# Designing a minibinder against a STAS/SEC14 domain protein

An exposed patch of greasy side chains with arginines around its edge poses a chemical problem: a binder must cover the nonpolar surface while accommodating the charges beside it. Our target, a STAS/SEC14 domain-containing protein from Myxococcota, presents such a site to a helical minibinder of 73 residues.

Target sequence: MEPRVEWDESRWPVVRCRIEGEHHRDMAGEVLDPLARLLQGRRPFALLWDLRELSPPGPWAVRALGELRRRHARALGTILRAEAHVVSNRALLGMVAMISWFQRAPMPERSFLDPAAAERWLTARIDADATLASIAHGAAESWT

Starting binder: SEDEEEKAKLEARKAKLEEKMDKLLALSEKVMDYADKKGASDDEKSKIQEKFADEFAEVKEKIYAVEDALDAL

Backbone model:
């Protein structure tokens, strides 16, 4: 599968990242650099990872993500306030669970096989978070 | 109250499942370190990771169920 990364910020406070194919160092920049920029920003968001077409990541990619998250640890739970992962199979579900447990995020996090369930769960987390809910309502009210 | 007792029960169950996650992570690190010392191939290490991935997924599913029950209170 050809490697591809797509970021979608058009539905803020939900930011979506879709990753397809095999990871290599150039592709890691397409994931890690935008994530770092978002974590350095001032506008809180929730992140949906679409990993259904992702080849299993190598140790280098896992380590690089962990280092980035440690560097931006204060943004976890304050700027990035909820996180969902959608994966294609149970083996990937377990690998994501292992990586997420190693990094222990201070905000709600969950992994799914079903993208519709992931969307519903993330919406519920946004509605329960006063900061994210205010951002979502402010966007809607700009038309009244 | 009954809601406070049920919450405490669910939180205790969640804590036990989280302890199991900690033990699984520690075990996986020890097994992988041993495999490295014995010169295991990338294929051999991948099979070890797949076995642990199944265990992680099972425990996380139980944690999600407890979290859903807590949210319903």
């Amino acid at each position: 599968m050809e490697p591809r990364v797509e970021w979608d910020e058009s539905r803020w406070p939900v930011v979506r990242c879709r990753i397809e194919g095999e990871h290599h160092r150039d592709m890691a920049g397409e994931v890690l650099d935008p994530l770092a920029r978002l974590l350095q920003g001032r506008r809180p968001f929730a992140l949906l990872w679409d990993l259904r077409e992702l080849s299993p990541p190598g140790p280098w990619a896992v380590r690089a993500l962990g280092e980035l998250r440690r560097r931006h640890a204060r943004a976890l739970g304050t700027i990035l306030r909820a996180e969902a992962h959608v994966v294609s199979n149970r083996a990937l579900l377990g690998m994501v669970a292992m990586i997420s447990w190693f990094q222990r995020a201070p905000m709600p996090e969950r992994s799914f096989l079903d993208p519709a369930a992931a969307e519903r769960w993330l919406t519920a987390r946004i509605d329960a978070d006063a900061t994210l809910a205010s951002i979502a309502h402010g966007a809607a009210e700009s038309w009244t | 109250s009954e809601d406070e007792e049920e919450k405490a029960k669910l939180e205790a169950r969640k804590a036990k499942l989280e302890e199991k996650m900690d033990k699984l992570l520690a075990l996986s690190e020890k097994v992988m370190d041993y495999a490295d010392k014995k010169g295991a191939s990338d294929d051999e290490k991948s099979k070890i990771q797949e076995k642990f991935a199944d265990e992680f997924a099972e425990v996380k599913e139980k944690i999600y169920a407890v979290e859903d029950a807590l949210d319903a209170l």

All structures and changes in binding here are computational predictions, with nothing measured. Each variant is compared with the parent sequence, the best design up to that point, and substitutions are always in the binder.

1. Glu58Lys and Glu67Arg reverse two charges on helix 2, where Glu58 grazes the target's Arg90 and Glu67 forms a salt bridge with its Arg110. Predicted affinity is lower. Arg67 pairs with the target's Glu109 instead, while the binder's Ala57 loses contact with Arg90. Positive charges may sit poorly so near two arginines.

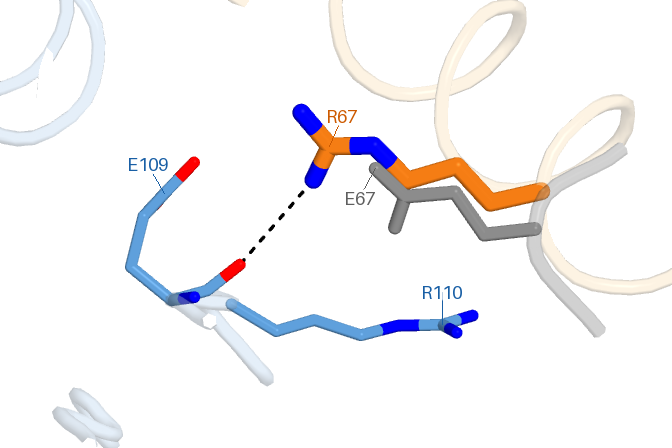
Glu67Arg near Glu109 and Arg110, with the old side chain in gray, the new one in orange and target residues in blue. These views use one predicted model apiece and draw its polar contacts as dashes; some don't hold up in repeat predictions, and the text doesn't count them.

2. Glu29Asp shortens a helix 1 side chain that just brushes the target's Phe102. The substitution is predicted to be harmless, though it brings no gain. Asp29 has no lasting contact, suggesting the original touch matters little.

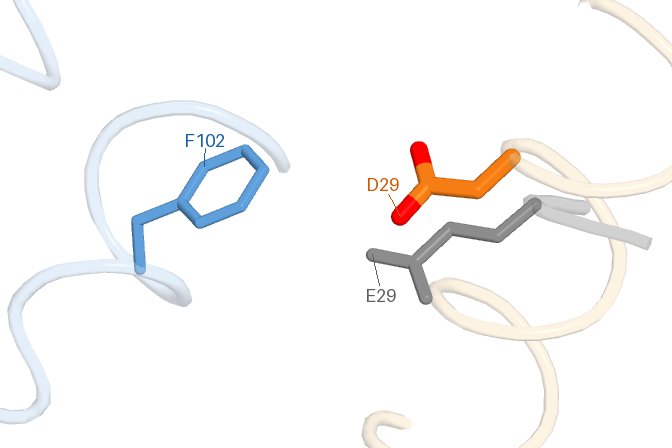
Glu29Asp beside the target's Phe102.

3. Phe56Leu replaces a helix 2 ring lying against the target's Gly94 and Met98. Predicted affinity is higher, and this becomes the parent sequence. Leu56 keeps only Met98, but the binder's Gln49 now reaches the target's Val62 and Met98 and hydrogen-bonds to its Pro57 backbone. The smaller side chain may let the helix settle differently, outweighing a lost salt bridge from binder Asp71 to target Arg125.

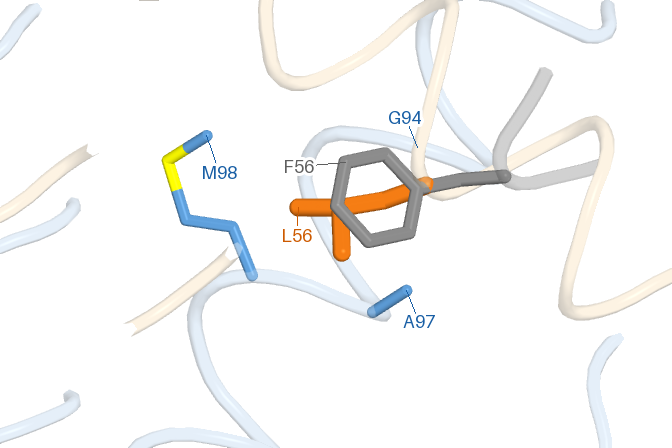
Phe56Leu with the target's Gly94, Ala97 and Met98.

4. Glu18Lys and Glu61Asp alter two acids: Glu18, on helix 1, touches the target's Trp101 and pairs with Arg104, while Glu61, on helix 2, pairs with Arg90. The combination is predicted to be harmful. Asp61 keeps its salt bridge, but Lys18 loses both partners, and neighboring binder residues give up contacts with Trp101 and Phe102. Repulsion from Arg104 plausibly displaces helix 1.

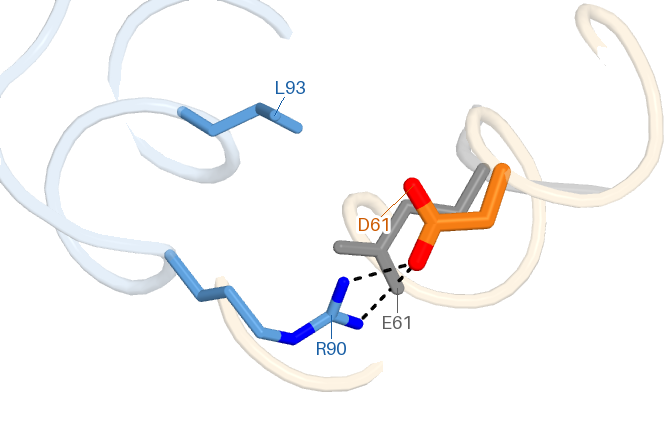
Glu61Asp near the target's Arg90 and Leu93.

5. Leu25Pro and Leu56Val change leucines that cover the target's Trp101 and Phe102, and its Met98, respectively. Predicted affinity is much lower. Both replacements still touch Met98, but position 25 leaves Trp101 and the binder's Gln49 disengages. Proline disrupts helical hydrogen bonding and valine favors helices less than leucine, so either could contribute.

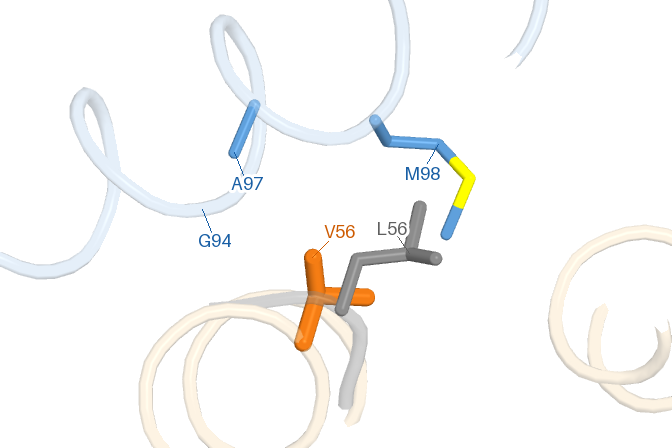
Leu56Val with the target's Gly94, Ala97 and Met98.

6. Ala53Ser adds a hydroxyl against the target's Gly94 and Met95, and Glu67Trp replaces the acid paired with its Arg110. Together they are predicted to be harmful. Ser53 hydrogen-bonds to the backbone of Ala91 and Met95, and Trp67 lies against Arg110. These contacts may not repay the cost of burying a polar group and losing a salt bridge.

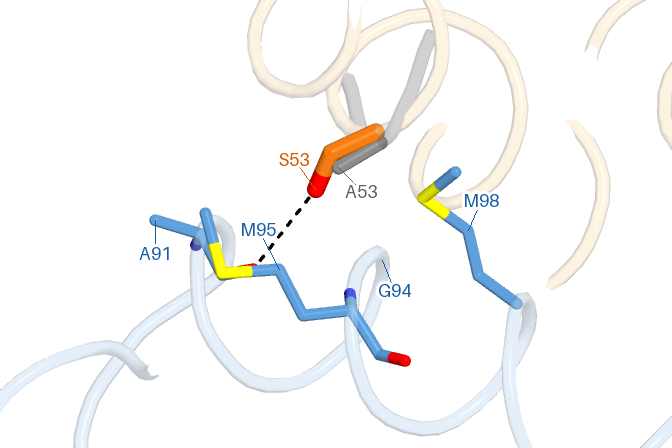
Ala53Ser among the target's Ala91, Gly94, Met95 and Met98.

7. Glu50Tyr and Glu61Leu remove two helix 2 acids, one resting on the target's Met95, the other paired with Arg90. The variant is predicted to be helpful, and both substitutions carry forward. Tyr50 spreads across the target's Pro56, Ala91 and Met95, while Leu61 only skims Arg90 and Leu93. Better nonpolar coverage is a likely reason, though their contributions cannot be separated.

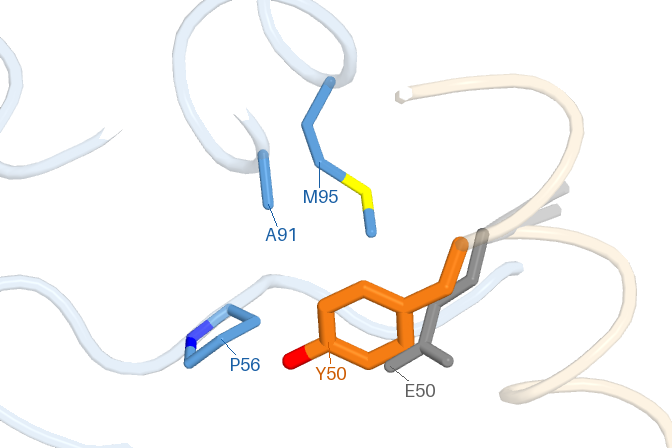
Glu50Tyr with the target's Pro56, Ala91 and Met95.

8. Asp54Phe and Lys60His put rings on helix 2, where Asp54 pairs with the target's Arg90 and Lys60 lies along Ala97 and Trp101. Predicted affinity falls sharply. Phe54 meets Arg90 and Ala91, His60 retains only Ala97, and the binder's Gln49 loses its hydrogen bond. Rigid rings may fit poorly at one or both positions.

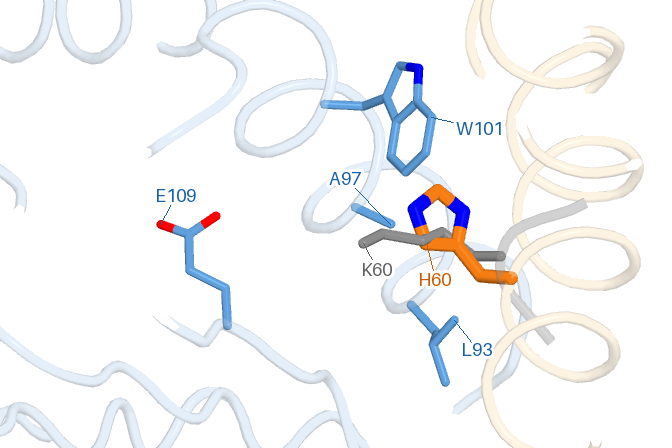
Lys60His near the target's Leu93, Ala97, Trp101 and Glu109.

9. Tyr64Asp removes a helix 2 ring that rests on the target's Arg110 and Ser111 and hydrogen-bonds to the Ser111 backbone. On its own, it is predicted to be harmful. Asp64 gains a salt bridge to Arg110 but loses Ser111, and the binder's distant Gln49 loses its hydrogen bond too. An exposed ion pair seems a poor replacement for tyrosine's reach and surface.

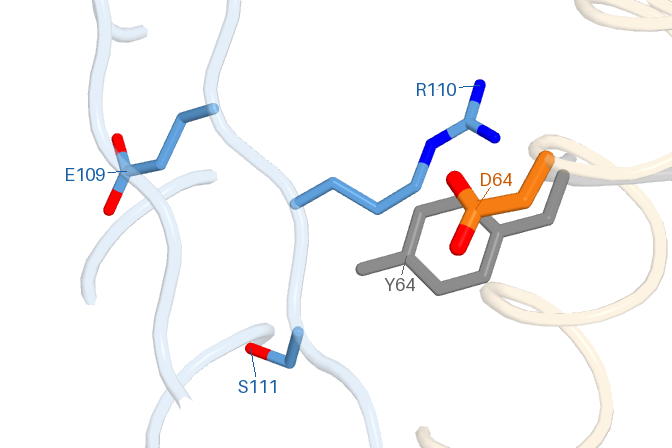
Tyr64Asp beside the target's Glu109, Arg110 and Ser111.

10. Glu18Asp shortens a side chain touching the target's Trp101. It comes with Gln49Leu, at the helix 2 residue that bonds to the target's Pro57 backbone and touches Pro59, Val62, Met95 and Met98. Predicted affinity is lower. Leu49 preserves the packing but cannot make the hydrogen bond, while Asp18 shifts to Arg104 and helix 1 withdraws from Trp101. Either loss could explain the decline.

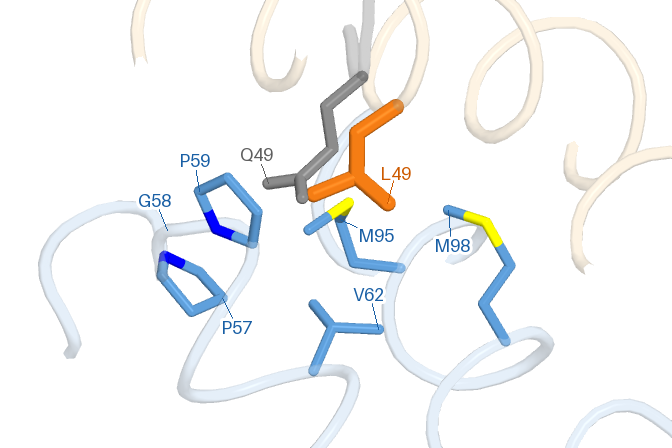
Gln49Leu with the target's Pro57, Pro59, Val62, Met95 and Met98.

11. Glu18Asp, at the same contact with the target's Trp101, is now paired with Met32Val, at a helix 1 position with no regular partner. The pair is predicted to be harmful. Asp18 still touches Trp101 and Val32 remains unengaged, so local contacts explain little, although the binder's Gln49 lets go of the target's Pro57 and Pro59.

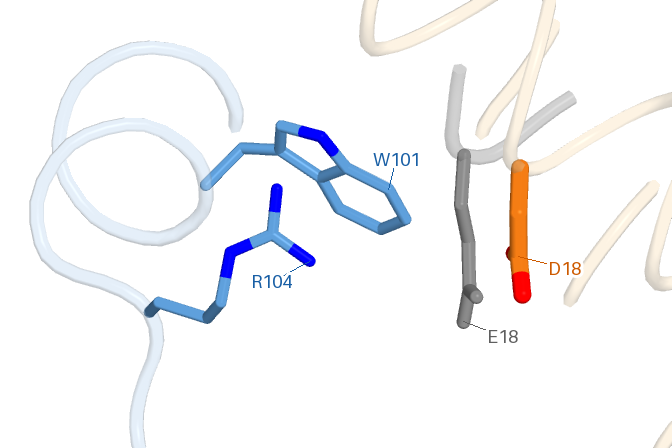
Glu18Asp near the target's Trp101 and Arg104.

12. Gln49Ala trims the side chain spanning the target's Pro57 loop and nearby methionines, while Ala57Thr enlarges a helix 2 residue touching Arg90. Predicted affinity is far lower. Ala49 has no stable contacts, whereas Thr57 touches Arg90 and Leu93 and hydrogen-bonds to the backbone of Arg90 and Gly94. Losing the glutamine's network probably matters, though threonine may also crowd the interface.

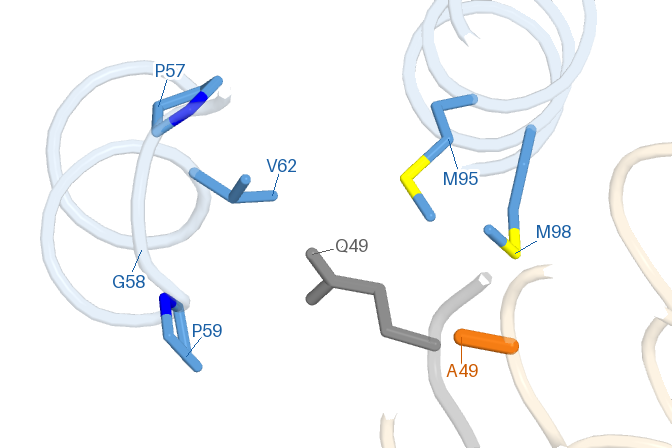
Gln49Ala with the target's Pro57, Pro59, Val62, Met95 and Met98.

13. Asp42Glu lengthens a helix 2 residue with no regular partner, and Asp54Leu removes a salt bridge to the target's Arg90. Predicted affinity is higher, so both join the parent sequence. Glu42 grazes the target's Pro59, Leu54 rests on Ala91, and the binder's Ala57 reaches Leu93. Leucine may suit this nonpolar spot, and the lost salt bridge alone now seems an unlikely explanation for variant 8.

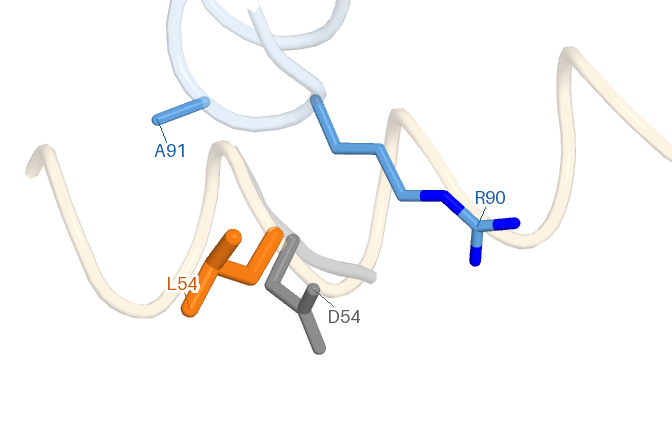
Asp54Leu with the target's Arg90 and Ala91.

14. Met32Ser and Lys60Arg change residues that skim the target's Arg63 and rest on its Ala97, respectively. This variant is predicted to be harmful. Ser32 makes no lasting contact and Arg60 adds Trp101, but the binder's Gln49 loses the target's Pro57, Pro59 and Val62. The bulkier arginine may shift helix 2, although the serine could also be responsible.

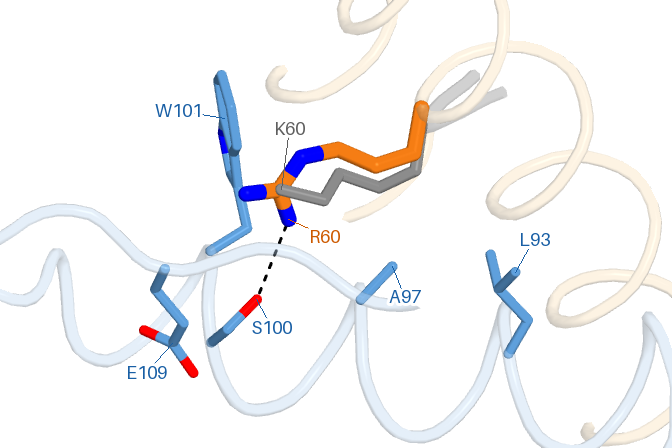
Lys60Arg near the target's Leu93, Ala97, Ser100, Trp101 and Glu109.

15. Tyr64Asp is tested in the updated parent sequence, where the ring still contacts the target's Arg110 and Ser111. Predicted affinity is again lower. Asp64 trades Ser111 for a salt bridge with Arg110, and the binder's Asp22 and Gln49 lose polar contacts. The tyrosine may help position the whole binder.

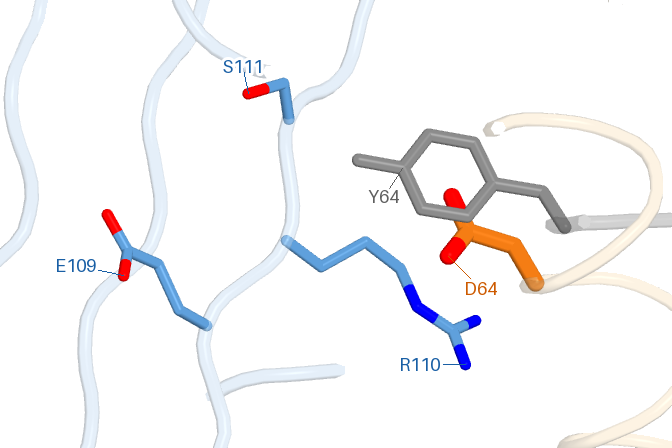
Tyr64Asp with the target's Glu109, Arg110 and Ser111.

16. Ile63Leu changes a helix 2 residue with no consistent contact, alongside Tyr64Asp at the target's Arg110 and Ser111. The combination is predicted to be harmful. Leu63 reaches the target's Trp101 and Asp64 pairs with Arg110, but these gains apparently cannot offset the missing tyrosine.

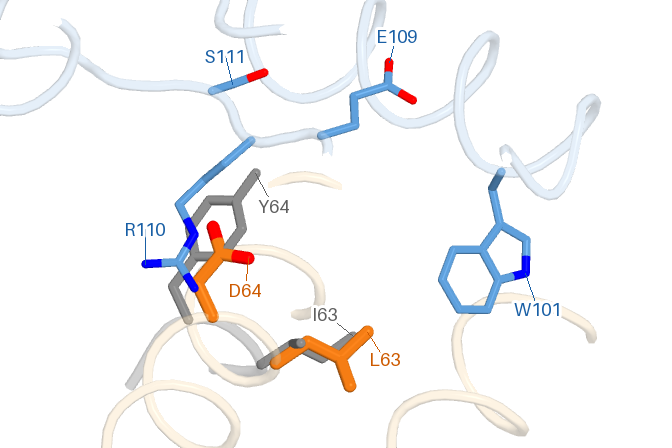
Tyr64Asp and Ile63Leu with the target's Trp101, Glu109, Arg110 and Ser111.

The best design is variant 13, which carries Asp42Glu, Glu50Tyr, Asp54Leu, Phe56Leu and Glu61Leu. Its predicted affinity is much higher than the starting binder's, and its interface is modelled with confidence.

Final binder: SEDEEEKAKLEARKAKLEEKMDKLLALSEKVMDYADKKGASEDEKSKIQYKFALELAEVKLKIYAVEDALDAL

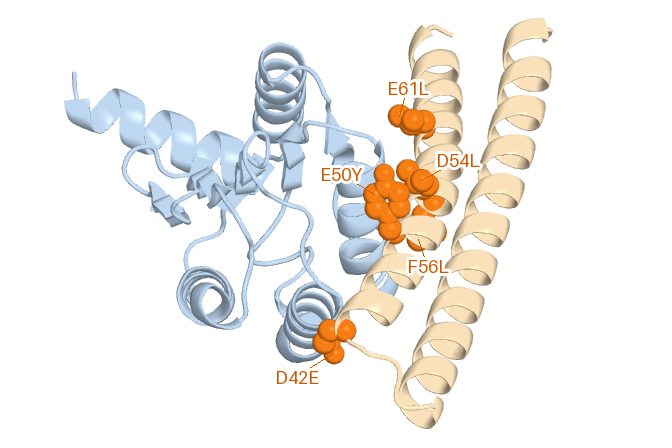
The final complex, with the target in pale blue, the binder in pale orange and side chains that differ from the start as orange spheres.

For this target, the predictions favor a largely nonpolar face on binder helix 2. Leu56 sits on the target's Met98, Tyr50 and Leu54 on Ala91, and Leu61 on Arg90 and Leu93, with small alanines at binder positions 53 and 57 and lysine at 60. Two residues that combine packing with a hydrogen bond to the target's backbone flank this face: Gln49 at Pro57 and Tyr64 at Ser111. On helix 1, Glu18, Met21, Asp22 and Leu25 gather around the target's Trp101, and acids at binder positions 22 and 68 pair with its Arg104 and Arg110.

The clearest things to avoid are aspartate at binder position 64 and a return to phenylalanine at 56. On evidence from paired substitutions, the predictions also disfavor replacing Gln49, Glu18 or Lys60, putting proline in helix 1, adding hydroxyls at 53 or 57, and placing positive charges near the target's arginines. An extra salt bridge or hydrogen bond is no guarantee of higher predicted affinity, so judge each by the contacts it displaces.